Student: The target is ribonuclease VapC from an Omnitrophica bacterium: MKCFVDSSAWIALADRTDQYHLQASAFLRQLSASDLLHTSNYVLAETITRLRRTAGHHVAVRWAEDCRKSHLLHIHYGDQEVDDAALQIFKKYADQELSFVDCASMALMERLNIERIFAFDEDFRKSGFLLVP

The starting antibody Fv, with heavy (H:) and light (L:) chains each numbered sequentially, is: VH: EVQLVESGGGLVQPGGSLRLSCAASGFTFSDYAMHWVRQAPGKGLEWVAYIDTYNGDTYYADSVKGRFTISADTSKNTAYLQMNSLRAEDTAVYYCARDLLRFGVPLNYFAYWGQGTLVTVSS VL: DIQMTQSPSSLSASVGDRVTITCRASQSIENALAWYQQKPGKAPKLLIYSANNLQSGVPSRFSGSRSGTDFTLTISSLQPEDFATYYCQQAESTPFTFGQGTKVEIK

Predicted starting complex, target first:
């Protein structure tokens, strides 16, 4: 299985007090070495920053190190082309509450032909992606 | 360096009690689940119990439920196994183990083990 | 409870042999399986987790695979330090059960 992971899902995993922690954990436990997770440097930056504030420095560091070590996770580093595409998506959907990070995720998902997003943000479903779990 | 050191094992008569300790260092204790796994002499491994040190949730094997209590003191980085109403079949080396954590999720694989402490239940 | 059945219970092999140990779960556990190595008087050592993920520091001659509820540990070329007892363990649900063990002995 191939899916993109949003910061809402990462935070749900890493922060045991998150309302979605149990749902997110159950989904992660089903994955194997043949499943491939995708995320971006934009999502990483957002996630580390939020975890530092809400769960503590050691949680943010441990999570970031797990991302670097994991064979299940491919981290995509955006370039100017991704930034430009994200901005076009951001401009196009003026009547939705998409963040720029969400738009960068959508741009990368389109480039990578990924339909599934691991997230707890309904705006992804409204934008035509298959929201998992 | 992750270290787990068990203590408190010994000889006890049937019906007696012992408390085992697992002193932990080299990691943030409250982030992980701690497990007890035992091995009777010449036999295989048997999972006994775990505690999630963050929220205090506990689970037990049926063979020890009602007799054993797992606990943790996060201020001392120590997990405990209180063993009551001991029986001959509880004779084993008792290991404490720390789970493998990924992305904040305990995966229930035992990546780190102590050296074990022997409990002998005999009259 | 999920029962884990290992086979064989023991085997004899020579240095350089390919060794295969199997473990069957009594019900689906997806990929929630680990393999451990234990030498006499020592704590077990994690080799493989999630069916086929090699733990850090474990030699690449160890590998794991899954077919349904059947799991296999393979040692591609047995080394002198690999003579030990091997256990599988399911991590799907409590109680986290182990197989009965497979003793690998020098021939």
């Amino acid at each position: 299985m191939k899916c993109f992971v949003d910061s809402s899902a990462w935070i749900a995993l890493a922060d045991r007090t998150d309302q979605y922690h149990l749902q997110a954990s159950a989904f992660l436990r089903q994955l194997s070495a043949s499943d491939l997770l995708h995320t971006s440097n934009y999502v990483l930056a957002e996630t580390i920053t939020r975890l530092r504030r809400t769960a503590g420095h050691h949680v943010a560091v441990r999570w970031a190190e797990d991302c670097r070590k994991s064979h299940l996770l491919h981290i995509h580093y955006g370039d100017q082309e991704v930034d430009d595409a994200a901005l076009q998506i951001f401009k196009k959907y003026a009547d939705q509450e998409l963040s720029f990070v969400d738009c960068a995720s959508m741009a990368l998902m389109e480039r990578l032909n990924i339909e599934r997003i691991f997230a707890f943000d309904e705006d992804f479903r409204k934008s035509g992606f298959l929201l998992v779990p | 360096e992750v270290q787990l050191v068990e203590s408190g094992g010994g000889l006890v008569q049937p019906g007696g009690s012992l408390r085992l300790s697992c002193a932990a260092s080299g990691f943030t204790f409250s982030d992980y689940a701690m497990h007890w796994v035992r091995q009777a002499p010449g036999k295989g491994l048997e999972w006994v119990a775990y505690i999630d040190t963050y929220n205090g949730d506990t689970y037990y094997a049926d063979s020890v439920k009602g007799r054993f209590t797992i606990s943790a003191d996060t201020s001392k980085n120590t997990a405990y196994l209180q063993m009551n109403s001991l029986r001959a079949e509880d004779t084993a080396v008792y290991y404490c183990a720390r789970d493998l954590l990924r992305f904040g999720v305990p995966l229930n694989y035992f990546a780190y083990w102590g050296q074990g402490t022997l409990v002998t239940v005999s009259s | 409870d999920i029962q884990m059945t290992q086979s064989p219970s023991s085997l004899s092999a020579s240095v350089g042999d390919r060794v295969t140990i199997t473990c069957r779960a009594s019900q689906s556990i997806e990929n929630a399986l680990a393999w451990y190595q234990q030498k006499p008087g020592k704590a077990p050592k994690l080799l493989i987790y999630s069916a086929n993920n090699l733990q850090s520091g474990v030699p690449s001659r160890f590998s794991g695979s899954r077919s349904g509820t059947d799991f296999t540990l393979t040692i591609s070329s047995l080394q002198p330090e690999d003579f030990a007892t091997y256990y599988c363990q399911q991590a799907e649900s409590t109680p986290f059960t182990f197989g009965q063990g497979t003793k690998v002995e020098i021939k």

Tutor: Every effect on binding described here, like every structure, is computed rather than measured.

Student: For the first step, does H:G104F raise binding?

Tutor: It doesn't; predicted binding falls sharply. This CDR-H3 glycine lies close to the target's L13, A14, R16, H21, R62 and D66, brushing each. With phenylalanine there is no reliable bound structure, probably because the ring has nowhere to go.

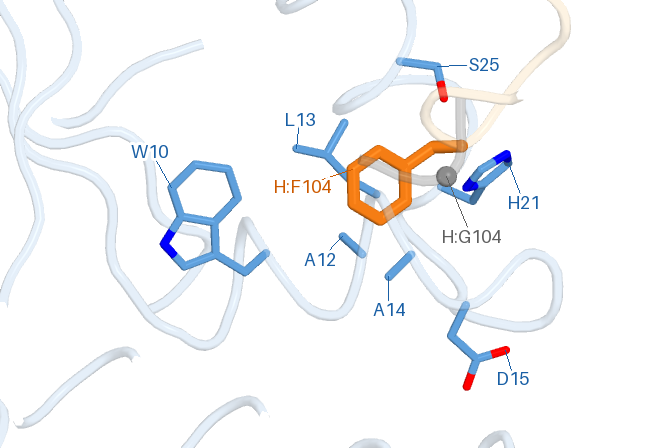
H:G104F is overlaid on the parent pose near target L13, A14 and H21, with the old side chain gray, the new one orange and target residues blue. Throughout, dashed lines are the polar contacts of just the one model drawn; the text goes by what most predictions agree on, which may be fewer bonds.

Student: Does H:G104A damage binding?

Tutor: It does; modelled binding suffers badly. Even a methyl group leaves the antibody without a dependable placement. Both substitutions suggest that the loop needs glycine here, for its small size or for the backbone angles it allows.

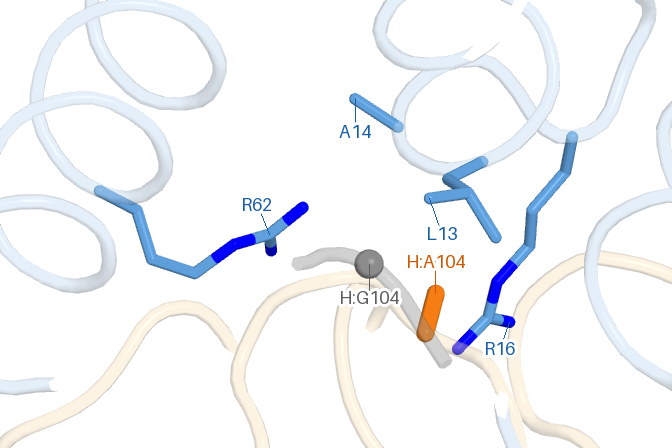
H:G104A is overlaid on the parent pose beside target L13, A14, R16 and R62.

Student: Should I worry that H:Y32R+H:F103L+L:N31L might wreck binding?

Tutor: Yes, binding is predicted to worsen greatly. H:F103 nestles among the target's W10, L28, W63, D66, C67, S70 and L73, while H:Y32 only grazes target R16 and L:N31 grazes target S32. The variant has no trustworthy pose. Leucine may underfill that largely hydrophobic pocket, but any of the three edits could contribute.

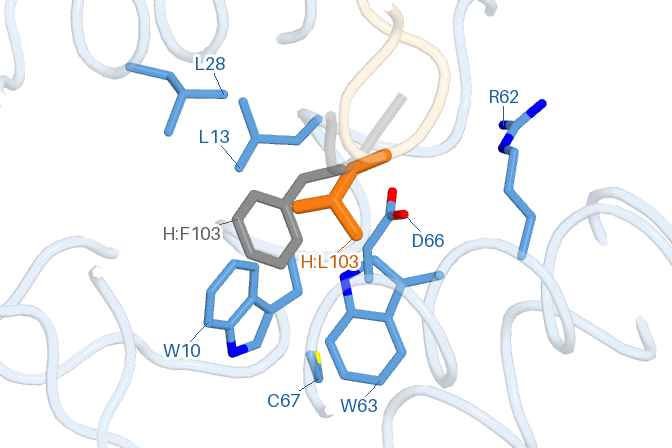
H:F103L is overlaid on the parent pose among target W10, L28, W63 and C67.

Student: Good or bad for binding: H:F103Y?

Tutor: Very bad, by prediction. One added hydroxyl is enough to leave the binding mode unresolved. The pocket around target W10 and W63 probably lacks room for it, or a hydrogen-bond partner to offset the cost of burying it.

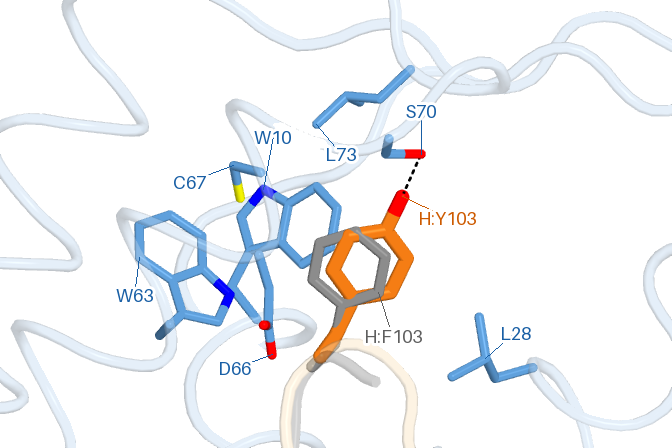
H:F103Y is shown with target W10, L28, W63, D66, C67, S70 and L73.

Student: How would H:V105W+H:N108D change engagement with the target?

Tutor: It greatly weakens computed engagement. H:V105 rests against target L13, S25 and L28, and H:N108 skims target R29. No convincing complex emerges after the edits. Tryptophan may be too bulky for the valine's site, though the new negative charge could also matter.

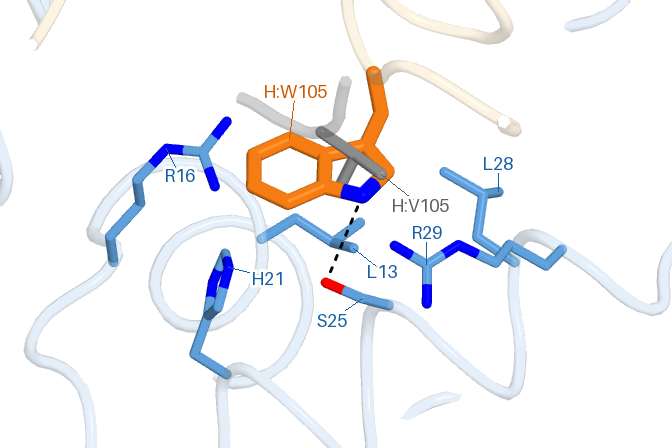
H:V105W is shown with target L13, S25, L28 and R29.

Student: After H:Y54G, does binding go down?

Tutor: Yes, it is expected to drop steeply. This CDR-H2 tyrosine lies against target R16 and T17, and the glycine variant cannot be placed with confidence. Losing the ring's packing surface, and perhaps loosening the loop, would account for that.

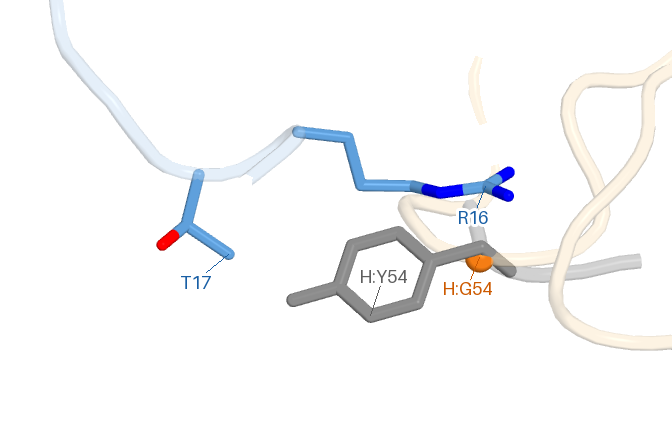
H:Y54G is shown beside target R16 and T17.

Student: Does H:Y54M+H:P106A raise binding?

Tutor: It doesn't; it lowers predicted binding. H:M54 still leans on target R16 but loses the packing against T17. H:A106 keeps the backbone hydrogen bond that proline makes to target R29. Methionine may replace a flat ring imperfectly, although the loss of proline's rigidity cannot be separated from that.

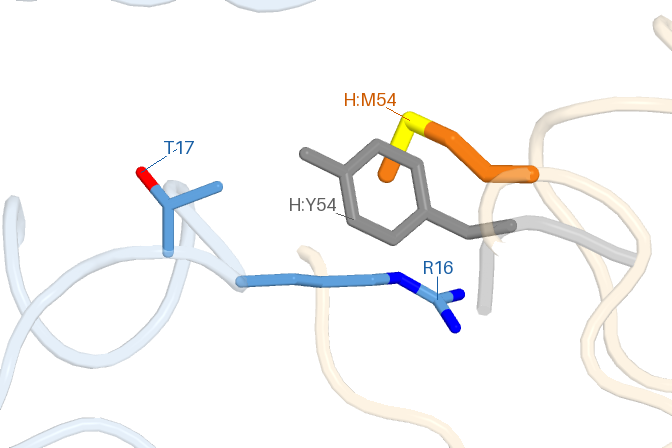
H:Y54M is shown beside target R16 and T17.

Student: Does L:E92A damage binding?

Tutor: It doesn't; modelled binding is about the same. Neither residue at this CDR-L3 position holds a steady target contact. Elsewhere, H:D31 stops packing against target R62, with no evident cost. The starting design remains the parent sequence.

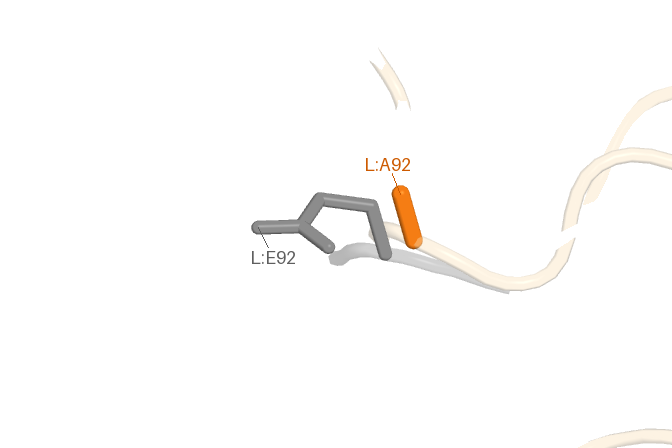
L:E92A is shown with no target residue near enough to draw.

Student: I'm worried H:S30W might wreck binding. Should I be?

Tutor: Yes, the prediction is much worse. H:S30 in CDR-H1 has only a glancing contact with target R16, and the tryptophan variant has no reliable pose. That faint contact hardly explains the loss; crowding by the large ring is one possibility.

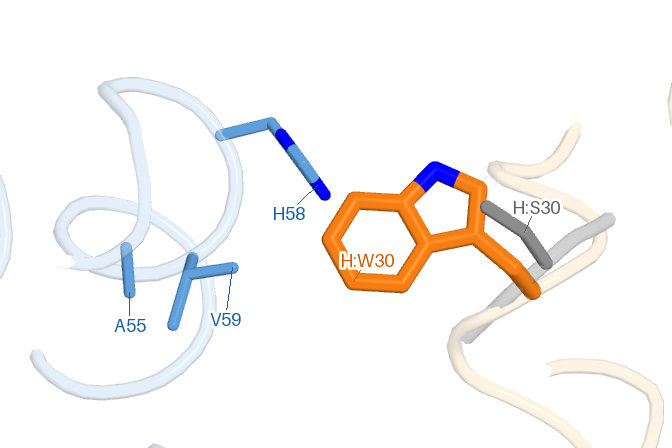
H:S30W is overlaid on the parent pose near target A55, H58 and V59.

Student: Is H:D31G+H:F103G good or bad for binding?

Tutor: Bad, with a large predicted loss. H:D31 forms a salt bridge with target R62 and a hydrogen bond to target H58, while H:F103 fills the hydrophobic pocket. The glycines remove both the charge and the ring, and no credible complex remains. Either removal could be responsible.

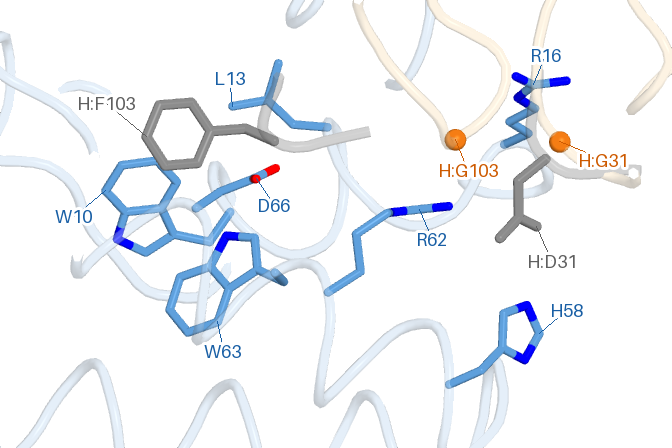
H:D31G+H:F103G is overlaid on the parent pose with target W10, H58, R62 and W63.

Student: How would H:V105I+L:E30Q change engagement?

Tutor: It weakens modelled engagement severely, leaving the pose uncertain. Isoleucine adds just one carbon where valine meets target L13, S25 and L28, so that site may be tight. However, L:E30, which brushes target Q30, loses its charge in the same step, so the cause stays open.

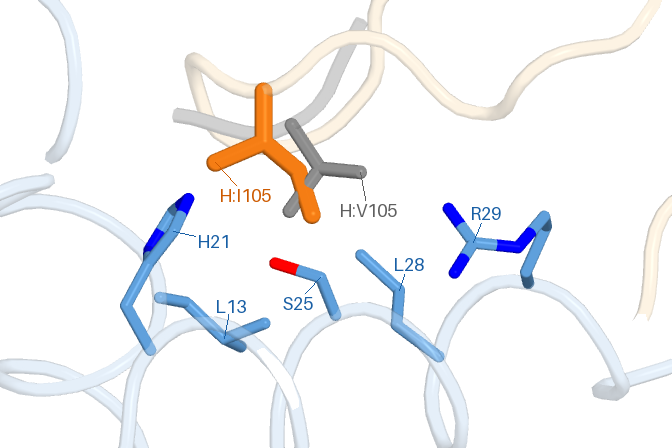
H:V105I is shown with target L13, H21, S25, L28 and R29.

Student: After H:A33K+H:R102L+L:A32L, does binding go down?

Tutor: No, predicted binding goes up instead, and this becomes the parent sequence. L:L32 packs against target R29, where alanine has no steady contact, and the backbone of L:A91 gains a hydrogen bond to that arginine. H:L102 keeps light contact with target L28 and D66 and also brushes S70 and L72. Neither H:A33 nor H:K33 steadily touches the target. Meanwhile, H:D31 loses its backbone hydrogen bond to target R16 and its packing against R62.

Leucine plausibly suits both the hydrocarbon stem of target R29 and the rim of the hydrophobic pocket, but no single edit can take the credit.

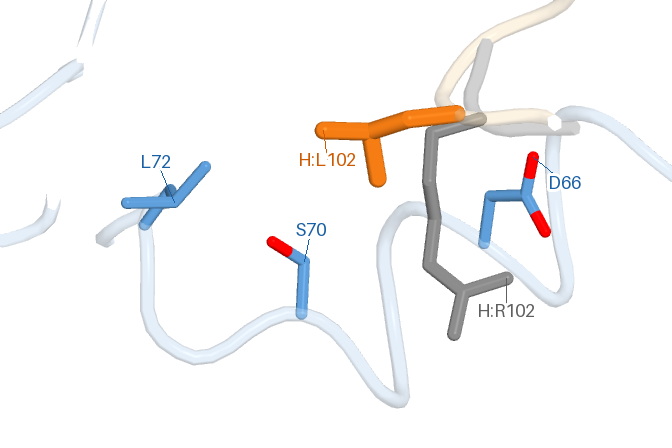
H:R102L is shown beside target D66, S70 and L72.

Student: On this parent sequence, does L:E92A raise binding?

Tutor: It doesn't; computed binding is essentially flat. The glutamate now grazes target R29 and Q30, and alanine gives that up, while L:N31 gains a hydrogen bond to the backbone of target L31. The glutamate seems dispensable in both backgrounds, and the edit is not kept.

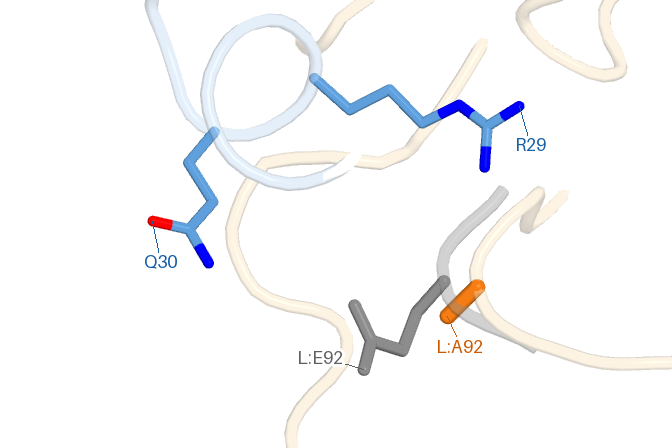
L:E92A is shown near target R29 and Q30.

Student: Does H:N108G+L:N53T damage binding?

Tutor: It doesn't; predicted binding improves, and both edits join the parent sequence. In CDR-L2, L:N53 only skims target S32, A33 and L72, whereas L:T53 hydrogen-bonds to the backbone of A33. H:G108 gives up asparagine's faint contact with target R29. Threonine's short, hydroxyl-bearing side chain may suit the exposed target backbone, though glycine could also help CDR-H3 settle.

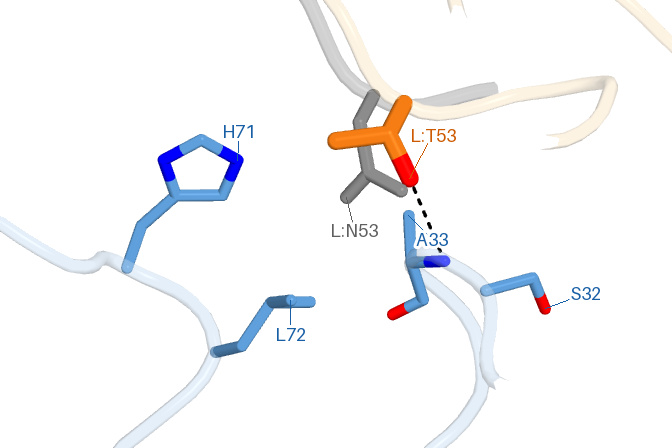
L:N53T is shown with target S32, A33, H71 and L72.

Student: Should I worry about binding with H:F103K+H:L107N?

Tutor: Yes, it is predicted to be far worse, with no dependable pose. Lysine puts a charge where H:F103 sits among target W10, L28 and W63. Asparagine replaces a leucine that packs against target R29 and hydrogen-bonds to it through the backbone. Burying a charge is a likely cost, but both edits remove nonpolar surface.

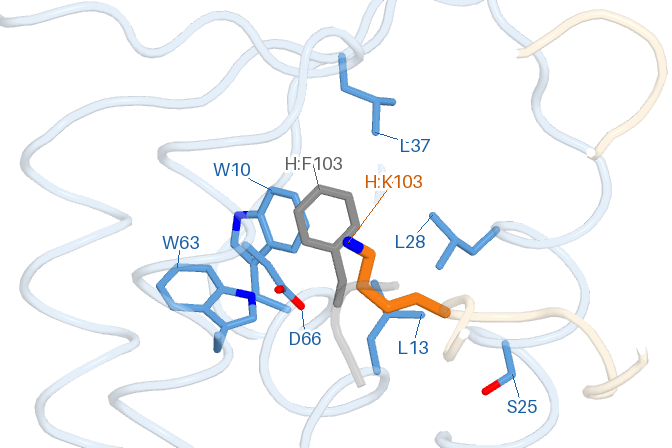
H:F103K is overlaid on the parent pose among target W10, L28, W63 and D66.

Student: Good or bad for binding: H:P106N?

Tutor: Good, according to the prediction, so it enters the parent sequence. Proline by now only brushes target R29; asparagine brushes both R29 and R16, while H:L102 loses packing against target L28. These contacts don't explain the gain. A polar side chain near two arginines, or a freer backbone, might help.

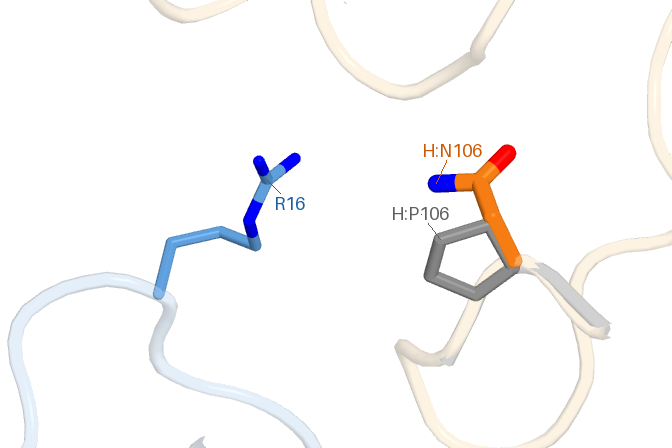
H:P106N is shown beside target R16.

Student: How would L:S50D change engagement?

Tutor: It weakens predicted engagement greatly and is not kept. Serine lightly touches target L31 and S32, whereas aspartate lies against target H71. H:V105 loses its packing with target L13, and hydrogen bonds disappear from L:N31 to the target's Q30 backbone and from L:N52 to target S34. Such scattered losses suggest that accommodating the carboxylate shifts the antibody.

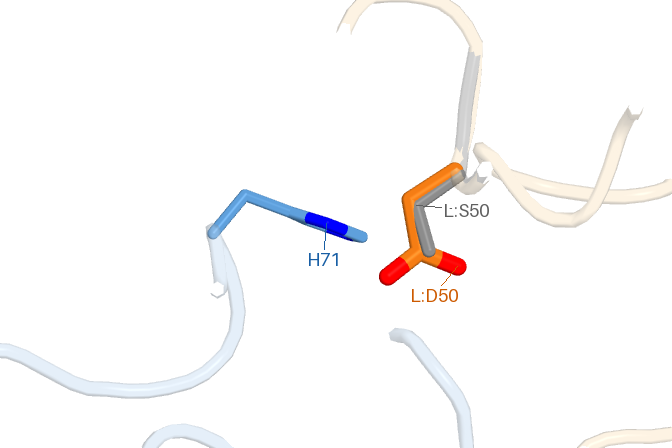
L:S50D is shown near target H71, with the parent overlaid on the new pose.

Student: Which design is best overall?

Tutor: The one carrying H:A33K+H:R102L+H:P106N+H:N108G+L:A32L+L:N53T, which is predicted to bind far better than the start and has a confidently modelled interface: VH: EVQLVESGGGLVQPGGSLRLSCAASGFTFSDYKMHWVRQAPGKGLEWVAYIDTYNGDTYYADSVKGRFTISADTSKNTAYLQMNSLRAEDTAVYYCARDLLLFGVNLGYFAYWGQGTLVTVSS VL: DIQMTQSPSSLSASVGDRVTITCRASQSIENLLAWYQQKPGKAPKLLIYSANTLQSGVPSRFSGSRSGTDFTLTISSLQPEDFATYYCQQAESTPFTFGQGTKVEIK

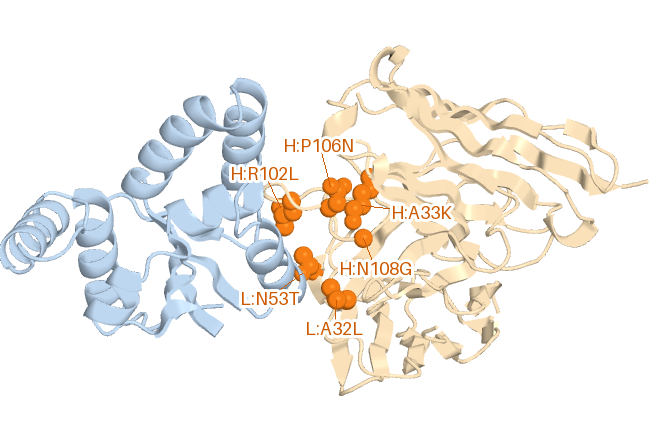
The final complex has the target in pale blue, the binder in pale orange and the side chains that differ from the start as orange spheres.

Student: What does this target want from a binder?

Tutor: The predictions favor a closely fitted CDR-H3 core: phenylalanine at H:103 in the pocket lined by target W10, L28 and W63, glycine at H:104, and probably a compact valine at H:105 against target L13, S25 and L28. Around it, they favor keeping the aromatic H:Y54 on target R16. The acidic H:D31 and H:D52 form salt bridges to target R62 and R16 respectively, although neither is edited alone.

The favored design also surrounds target R29 with nonpolar packing from L:L32 and H:V105 and backbone hydrogen bonds from H:L107 and L:A91. Small polar residues at L:31, L:52 and L:53 hydrogen-bond along target Q30 to S34.

The predictions disfavor a side chain at H:104, a hydroxyl on the H:103 ring, stripping H:54 to glycine, tryptophan at H:30 and aspartate at L:50. Combined edits also caution against smaller or charged residues at H:103 and larger ones at H:105. The modelled gains come from preserving the core and adjusting the residues around it.